User: The target is large ribosomal subunit protein uL24.

Target sequence: MATNPKNKVSSNPSKQRKAYFQGPLHAKKRTMRAHVADDLMEKFDIWSVRVHKGDTVKIMRGGYAGHTAKVTHVDIKRRVIFIEKVTSVKSDGKETARPIHPSNVLVTKLDLTDPLRKKQLEGKAK

Starting antibody Fv, numbered sequentially along each chain: VH: QVQLVQSGAEVKKPGASVKVSCETSGYTFIRQVISWVRQAPGHGLEWMGWIIFYNGETNYAQKLQGRVTMTTDTSTSTAYMELRSLRSDDTAVYYCARVIYENLIILYWGQGTLVTVSS VL: DIQMTQSPSSVSASVGDRVTITCRASQGIDNEVAWFQHKPGKAPKLLIYANYILRSGVPSRFSGSGSGTDFTLTISSLQPEDFATYYCQQSYDTPVTFGQGTRLEIK

The two are predicted to dock like this:
């Protein structure tokens, strides 16, 4: 296993702290995040969330654009989510759950049944 | 609901300073950010900088560094932007804006304050 | 800094027309573009964020499209209340930057 400690340390910590908003506002570790509707942005002071099972999402692009339903499953390894009644037709005519990438959905309602998620989100909304 | 109400129009001579106020209302967040944006006549919107309302931390556009100071008064829920050493090309409408902390997208704008710099 | 270049600078159109306004970023910004409407004497109003998400209360005749560096605001059937100046904004990287605006005029 390769370790990658910091290869360079700035001698001016004050300048490092004041540069919090410099650089990309999006990092790759946001791959399972989806944008939130504006009422959620206002309520929680957030731009995006990591999608959880039970969240209500609206598909924004593709053949199911406009469809709004709950997330039934999150597959972190494939980086996709599955949404109620969203299916693909296989070559044999059978329907299977169609994976949707979080970048193609808008979260319209959050599932707050997980108390850790609820605490984290509500703490930001004061 | 969130409102941002700015101070009235000002006329200044070159070399003077101007301080525009922005009174905020509605609900607030610990990391509430106020951005300042201006628009010169015939030009687009130009970001000037931001301030975190409750701790006073600022970030200024590089071209304005040294001439701009942003402050807040938490007891009156008011943000201020002061621009010093005014030049004729500082003539603009100045806006305060409430942004999402995470990415600085603007959700609410003030009504704008016209600052005219003329000799 | 990321430059946002809007075109056209102005457009004349009639009620009912389809209007498009283009915004080009100097580098890739994913879908991190917002569109604002600004009428004289009023505060600017956020119409679209994240390229394609309509803010609540914004009519469906407004839509955003594009990707990478080229983005478009479309008004599918122009209404009298849509005559205004429109701005794009990128929020991908600091400093946050705006297009120079497009003035949409009647006729």
């Amino acid at each position: 296993m390769a370790t990658n400690p910091k290869n360079k340390v700035s001698s001016n910590p004050s300048k490092q702290r004041k540069a919090y908003f410099q650089g990309p506002l999006h990092a790759k570790k946001r791959t399972m995040r989806a944008h939130v509707a504006d009422d959620l942005m206002e309520k929680f002071d957030i731009w995006s969330v990591r999608v959880h099972k039970g969240d209500t999402v609206k598909i924004m692009r593709g053949g199911y654009a406009g469809h709004t339903a709950k997330v039934t499953h999150v597959d972190i390894k494939r980086r996709v989510i599955f949404i109620e009644k969203v299916t693909s037709v296989k070559s044999d005519g059978k329907e299977t759950a169609r994976p949707i990438h979080p970048s193609n959905v808008l979260v319209t309602k959050l599932d707050l049944t997980d108390p850790l998620r609820k605490k984290q989100l509500e703490g930001k909304a004061k | 609901q969130v409102q941002l109400v700015q101070s009235g129009a000002e006329v200044k001579k070159p070399g003077a300073s101007v301080k525009v106020s922005c009174e905020t209302s509605g609900y607030t967040f610990i990391r509430q950010v106020i951005s300042w944006v201006r628009q010169a006549p015939g030009h687009g919107l130009e970001w000037m900088g931001w301030i975190i309302f409750y701790n006073g931390e600022t970030n200024y556009a590089q071209k304005l560094q040294g001439r701009v100071t942003m402050t807040t008064d938490t007891s009156t829920s008011t943000a201020y932007m002061e621009l010093r050493s005014l030049r004729s090309d500082d003539t603009a409408v100045y806006y305060c804006a409430r942004v999402i902390y995470e990415n600085l997208i603007i959700l609410y704008w003030g009504q704008g304050t016209l600052v005219t710099v003329s000799s | 800094d990321i430059q946002m270049t809007q075109s056209p600078s102005s457009v004349s159109a009639s009620v009912g027309d389809r209007v498009t306004i283009t915004c080009r970023a100097s580098q890739g910004i994913d879908n991190e573009v917002a569109w604002f409407q600004h009428k004289p004497g009023k505060a600017p109003k956020l119409l679209i964020y994240a390229n394609y998400i309509l803010r609540s209360g914004v009519p469906s005749r407004f839509s955003g499209s594009g990707s990478g560096t080229d983005f478009t605001l479309t008004i599918s059937s122009l209404q009298p209340e849509d005559f205004a100046t429109y701005y794009c904004q990128q929020s991908y990287d600091t400093p946050v930057t705006f297009g120079q605006g497009t003035r949409l005029e009647i006729k």

Model: All structures and outcomes here are model predictions, so experiments might show something different.

User: What comes of heavy-chain Y to N at position 27 and I to E at 105, with light-chain Y to F at 49 and 92?

Model: Heavy-chain Y27 and I105 touch target E42 and W47, respectively. Light-chain Y49 hydrogen-bonds to the target backbone at V36 and D38, while Y92 meets target H26. Predicted binding is greatly reduced, with no reliable pose. Losing the Y49 hydroxyl or burying a charge may contribute.

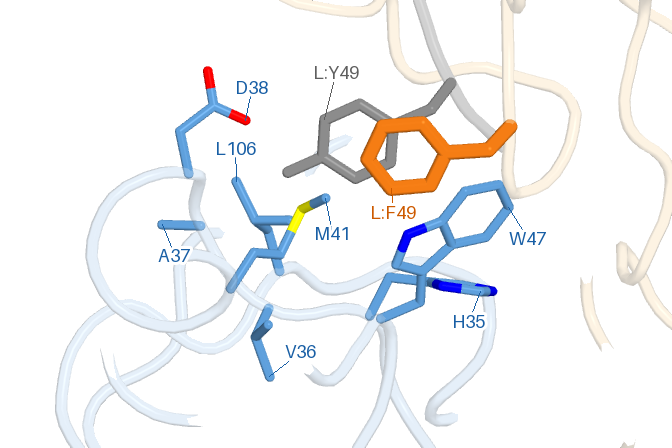
Light-chain Y (gray) to F (orange) at position 49, near target V36, D38 and M41 (blue). In every panel, a dashed line is a polar contact in that particular model; the text follows the consensus of the predictions, so the two can differ.

User: What about heavy-chain R to Y at position 31, with light-chain S to N at 56, Y to L at 92 and T to W at 94?

Model: Heavy-chain R31 grazes target K124. Light-chain S56, Y92 and T94 contact target D38, H26 and F21. The design ranks far worse and its placement is uncertain. The larger residues at 56 and 94 might disrupt hydrogen bonds.

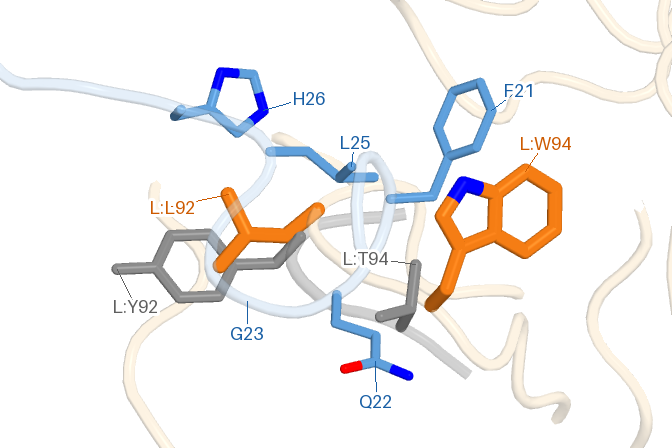
Light-chain T to W at position 94 and Y to L at 92, overlaid on the earlier pose near target F21 and H26.

User: And heavy-chain Y to H at position 101, with light-chain E to D at 32, Y to K at 52 and T to V at 94?

Model: Heavy-chain Y101 brushes target D45. Light-chain E32 hydrogen-bonds to target H35 and W47, Y52 to target S103, and T94 to target F21. The modelled interface deteriorates sharply, leaving no dependable pose. Lysine near target R61 is one possible cause.

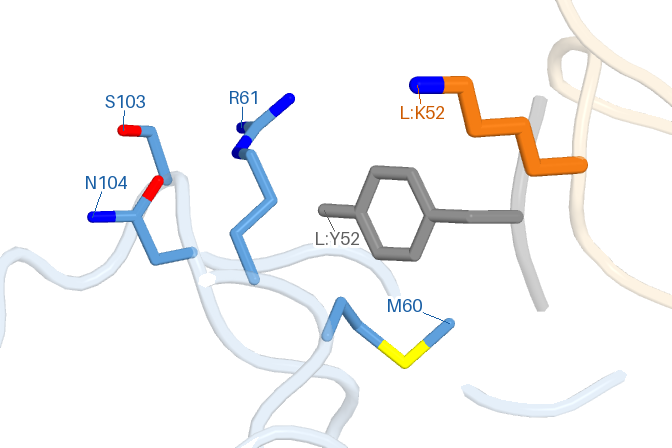
Light-chain Y to K at position 52, near target M60, R61 and S103.

User: How about light-chain Y to R at position 52 and D to T at 93?

Model: Y52 lies against target M60 and R61 and bonds to the S103 backbone; D93 skims target G23 and L25. Predicted binding is reduced. T93 makes no lasting contact, and R52 sits beside target R61, suggesting repulsion that a new salt bridge from heavy-chain E102 to target K124 cannot offset.

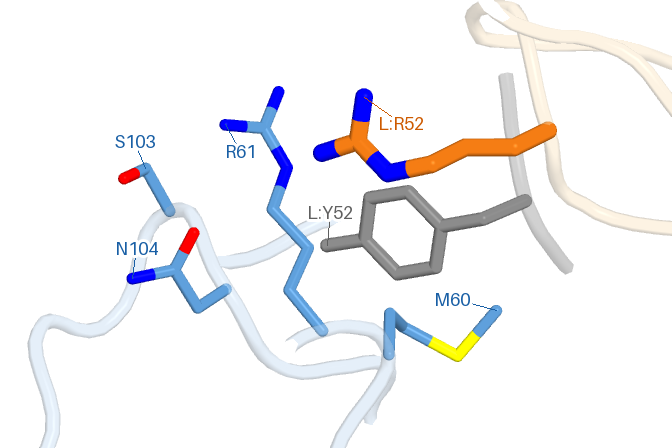
Light-chain Y to R at position 52, near target M60 and R61.

User: What about heavy-chain F to W at position 29 and light-chain A to N at 50?

Model: F29 rests on target K43, F44, D45 and A125, and A50 on target H35 and W47. This ranks far worse, without a trustworthy pose. Either site may lack room for a larger residue.

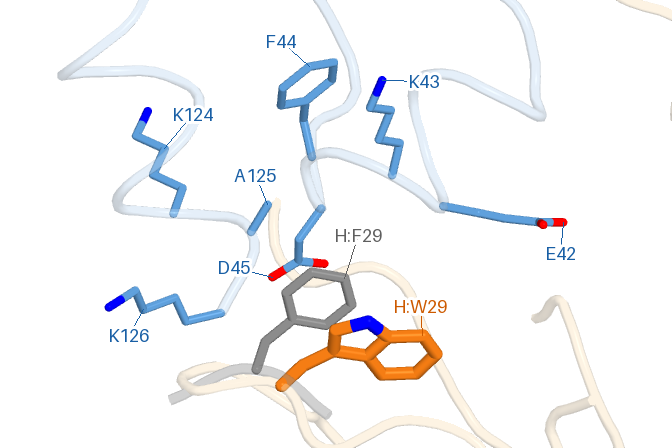
Heavy-chain F to W at position 29, overlaid on the earlier pose near target F44 and D45.

User: And heavy-chain F to L at position 29 and I to V at 100, with light-chain E to V at 32 and Y to D at 92?

Model: F29 and I100 cover much of target M41 through W47, E32 bonds to target H35 and W47, and Y92 touches target H26. Predicted binding is essentially unchanged, so the starting design remains the template. All four positions lose contacts, but the pose shifts and heavy-chain L107 reaches target E42, perhaps compensating.

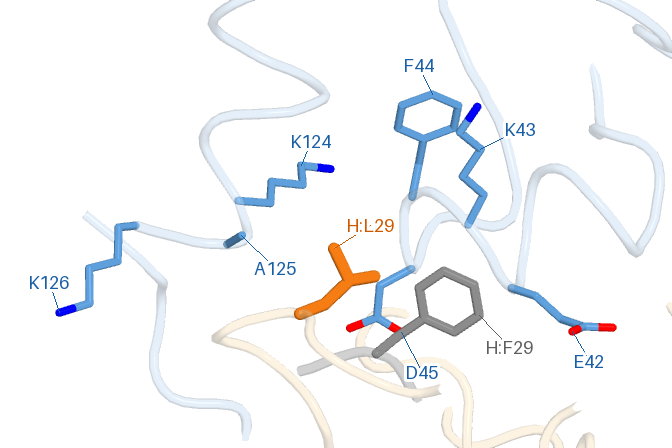
Heavy-chain F to L at position 29, near target D45 and A125.

User: What does heavy-chain E to G at position 102 do?

Model: E102 forms a salt bridge with target R33 and leans on W47. Predicted binding is improved, and this becomes the template. In a shifted pose, the G102 backbone hydrogen-bonds to target W47, and heavy-chain R31 pairs with target D45. Glycine's flexibility may allow a fit worth more than the lost bridge.

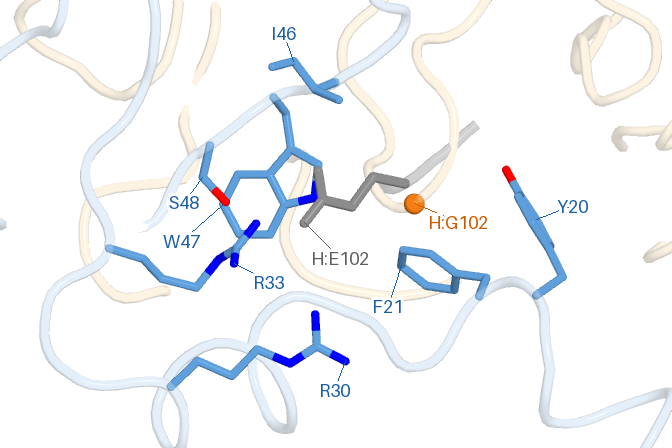
Heavy-chain E to G at position 102, near target R33 and W47.

User: How about heavy-chain F to H at position 29, R to S at 98 and G to D at 102, with light-chain S to T at 56?

Model: F29 packs around target F44, R98 grazes target D45, and G102 and S56 hydrogen-bond to target W47 and D38. The design ranks far worse, with no settled pose. A more polar ring at 29 or a stiffer loop at 102 could be responsible.

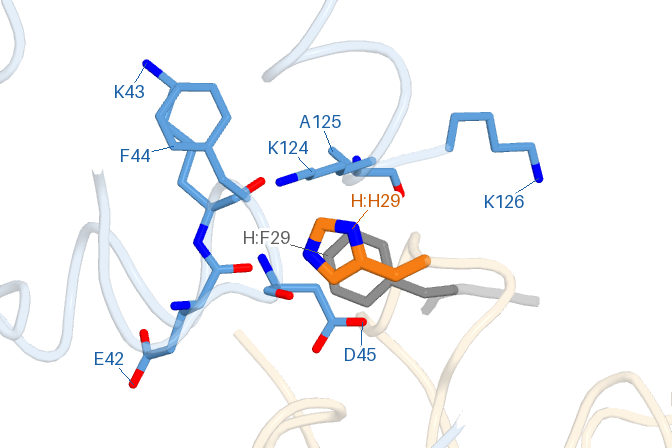
Heavy-chain F to H at position 29, overlaid on the earlier pose near target F44 and D45.

User: And light-chain E to Y at position 32?

Model: E32 hydrogen-bonds to target H35. The modelled interface deteriorates. Y32 packs against target W47, but the H35 bond and the bond from heavy-chain G102 to W47 disappear, apparently a poor trade in this template.

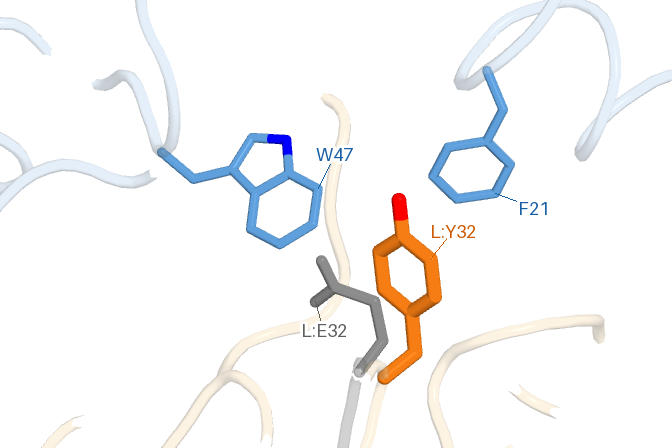
Light-chain E to Y at position 32, near target F21 and W47, with the old binder overlaid on the new pose.

User: What about heavy-chain V to F at position 33, W to Y at 50 and E to Y at 57, with light-chain E to S at 32?

Model: The heavy-chain residues all meet target Y20, E57 only faintly, while light-chain E32 bonds to target H35. Predicted binding is greatly reduced, and no reliable pose emerges. Crowding around target Y20 is one possibility.

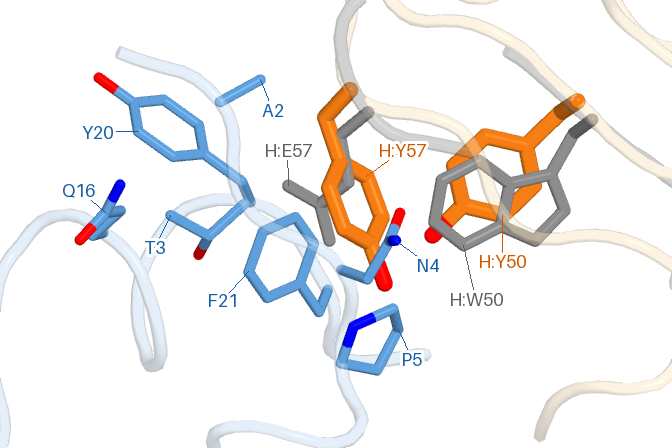
Heavy-chain E to Y at position 57 and W to Y at 50, near target Y20 and F21.

User: And heavy-chain R to N at position 31, with light-chain E to Y at 32, T to N at 94 and P to V at 95?

Model: R31, E32 and T94 contact target D45, H35 and F21; P95 has no stable partner. This ranks better and becomes the template. Y32 packs against target W47, while the other new residues contact little. The pose shifts, and heavy-chain T28 and I30 form backbone-to-backbone hydrogen bonds with target K126 and K124. That pairing may explain the gain, though no single mutation can be credited.

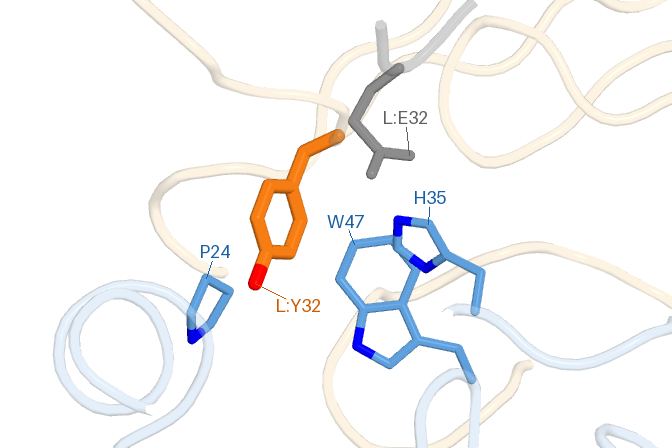
Light-chain E to Y at position 32, near target H35 and W47.

User: What comes of heavy-chain F to L at position 29, Y to T at 101 and L to G at 107, with light-chain V to N at 95?

Model: F29 packs around target F44, the Y101 backbone bonds to target D45, L107 touches target E42, and V95 skims target K18. The modelled interface deteriorates severely, leaving the placement uncertain. The smaller heavy-chain residues may remove too much packing.

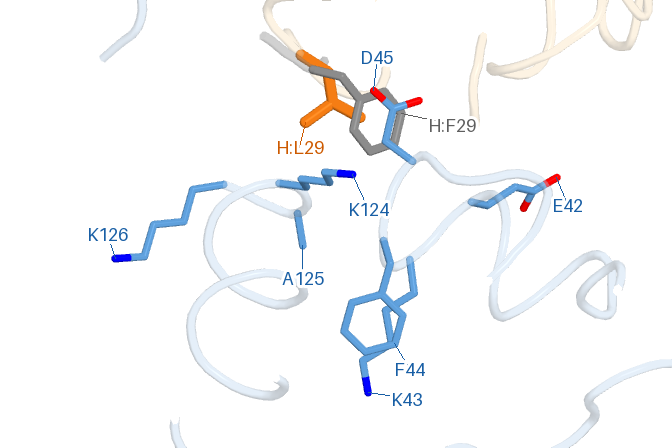
Heavy-chain F to L at position 29, near target F44 and K124.

User: How about heavy-chain I to K at position 100 and light-chain Y to L at 52?

Model: I100 nestles against target M41, D45 and I46; Y52 contacts target M60, R61 and S103. This ranks far worse, with no dependable pose. Lysine may bury a charge in a largely nonpolar patch, and leucine lacks tyrosine's hydrogen-bonding hydroxyl.

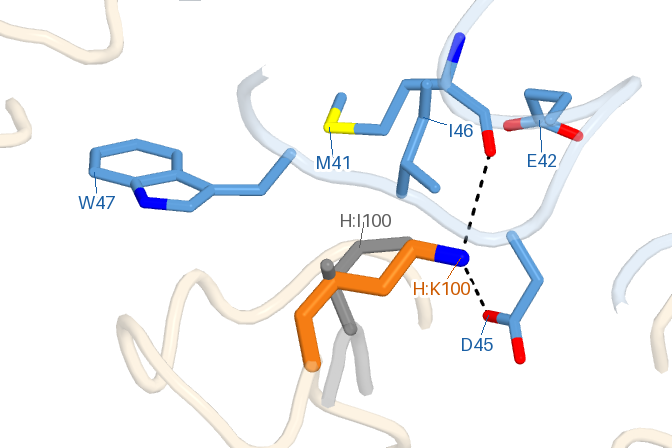
Heavy-chain I to K at position 100, near target M41 and I46.

User: And heavy-chain I to L at position 105 with light-chain Y to E at 32?

Model: I105 touches target M41, and Y32 target W47. Predicted binding is reduced. L105 keeps its contact and E32 bonds to target H35, but the pose shifts and heavy-chain L107 leaves target E42. Lost packing may matter, though the mutations' effects cannot be separated.

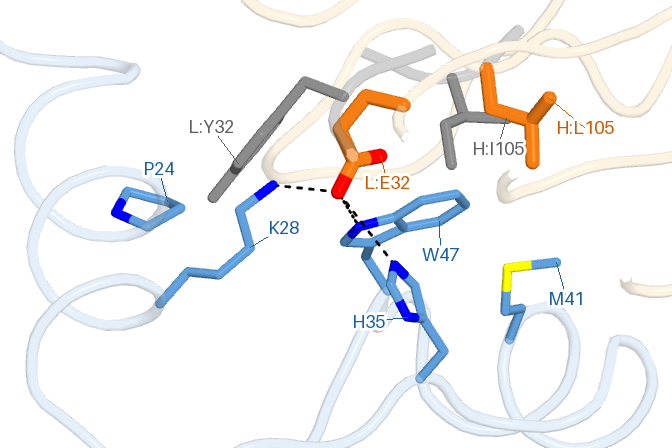
Light-chain Y to E at position 32 and heavy-chain I to L at 105, near target H35, M41 and W47.

User: What does light-chain N to A at position 51 do?

Model: N51 has no persistent target contact. Predicted binding is about unchanged, and the template stays. A51 also lacks a partner, which probably explains the tolerance, although light-chain N31 gains a hydrogen bond to target H35.

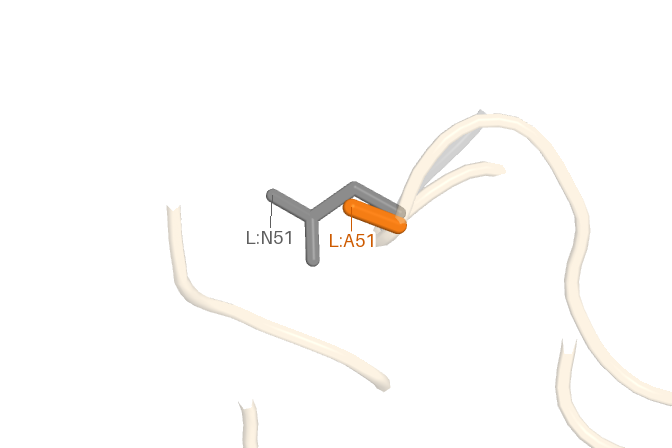
Light-chain N to A at position 51, with no target residue close enough to show.

User: What about heavy-chain Q to K at position 32 and light-chain N to D at 31?

Model: Q32 grazes target D45, and N31 target H35 and W47. The modelled interface improves, making this the template. D31 hydrogen-bonds to and packs against target H35, while K32 still only brushes target D45. As the pose shifts, heavy-chain R98 engages target E42 and I30 meets target K126. Aspartate may suit the histidine better, and lysine may complement the acidic surface, but neither is tested alone.

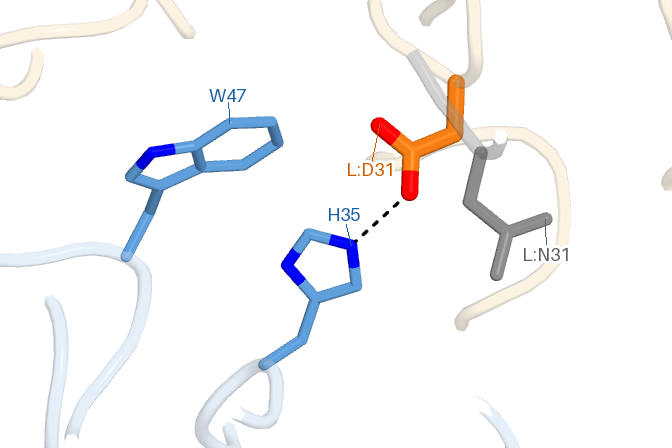
Light-chain N to D at position 31, near target H35 and W47.

User: And light-chain Y to E at position 32 by itself?

Model: Y32 rests on target W47. The design ranks about the same, so the template keeps tyrosine. E32 touches target P24 and bonds to H35, while light-chain D31 loses its bond to that histidine. The two acids may simply trade roles.

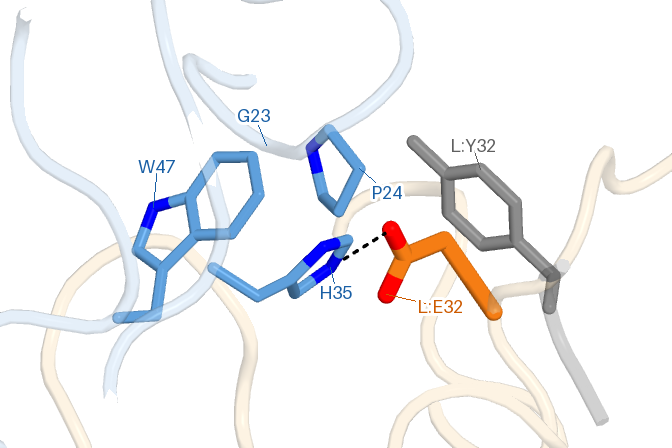
Light-chain Y to E at position 32, near target P24, H35 and W47.

User: Which design is best overall?

Model: The current template, which ranks far better than the start: VH: QVQLVQSGAEVKKPGASVKVSCETSGYTFINKVISWVRQAPGHGLEWMGWIIFYNGETNYAQKLQGRVTMTTDTSTSTAYMELRSLRSDDTAVYYCARVIYGNLIILYWGQGTLVTVSS VL: DIQMTQSPSSVSASVGDRVTITCRASQGIDDYVAWFQHKPGKAPKLLIYANYILRSGVPSRFSGSGSGTDFTLTISSLQPEDFATYYCQQSYDNVVTFGQGTRLEIK

Its mutations give heavy-chain N31, K32 and G102, and light-chain D31, Y32, N94 and V95.

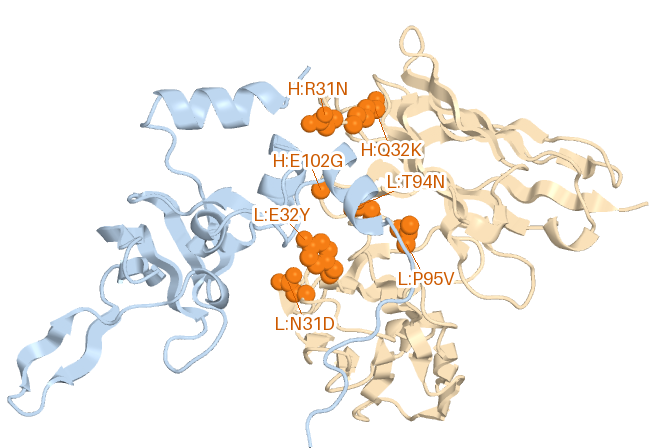
The final complex, with the target pale blue, the binder pale orange and mutated side chains as orange spheres.

User: What does this target want from a binder?

Model: The predictions favor nonpolar packing along target M41 through W47, supplied by heavy-chain F29, I100 and I105 and a small light-chain A50. They also favor a flexible glycine at heavy-chain 102, and backbone pairing of heavy-chain T28 and I30 with the target's C-terminus.

On the light chain, the best model uses Y49 and Y52 to hydrogen-bond to the target backbone, a positive R55 and small polar S56 to hold target D38, and an acidic D31 to meet target H35. In that setting, light-chain 32 accepts tyrosine or glutamate.

The predictions argue against positive charge at light-chain 52, near target R61, against charges at heavy-chain 100 and 105, and against extra bulk at heavy-chain 29 or light-chain 50. These cautions are tentative, since each comes from designs with several mutations.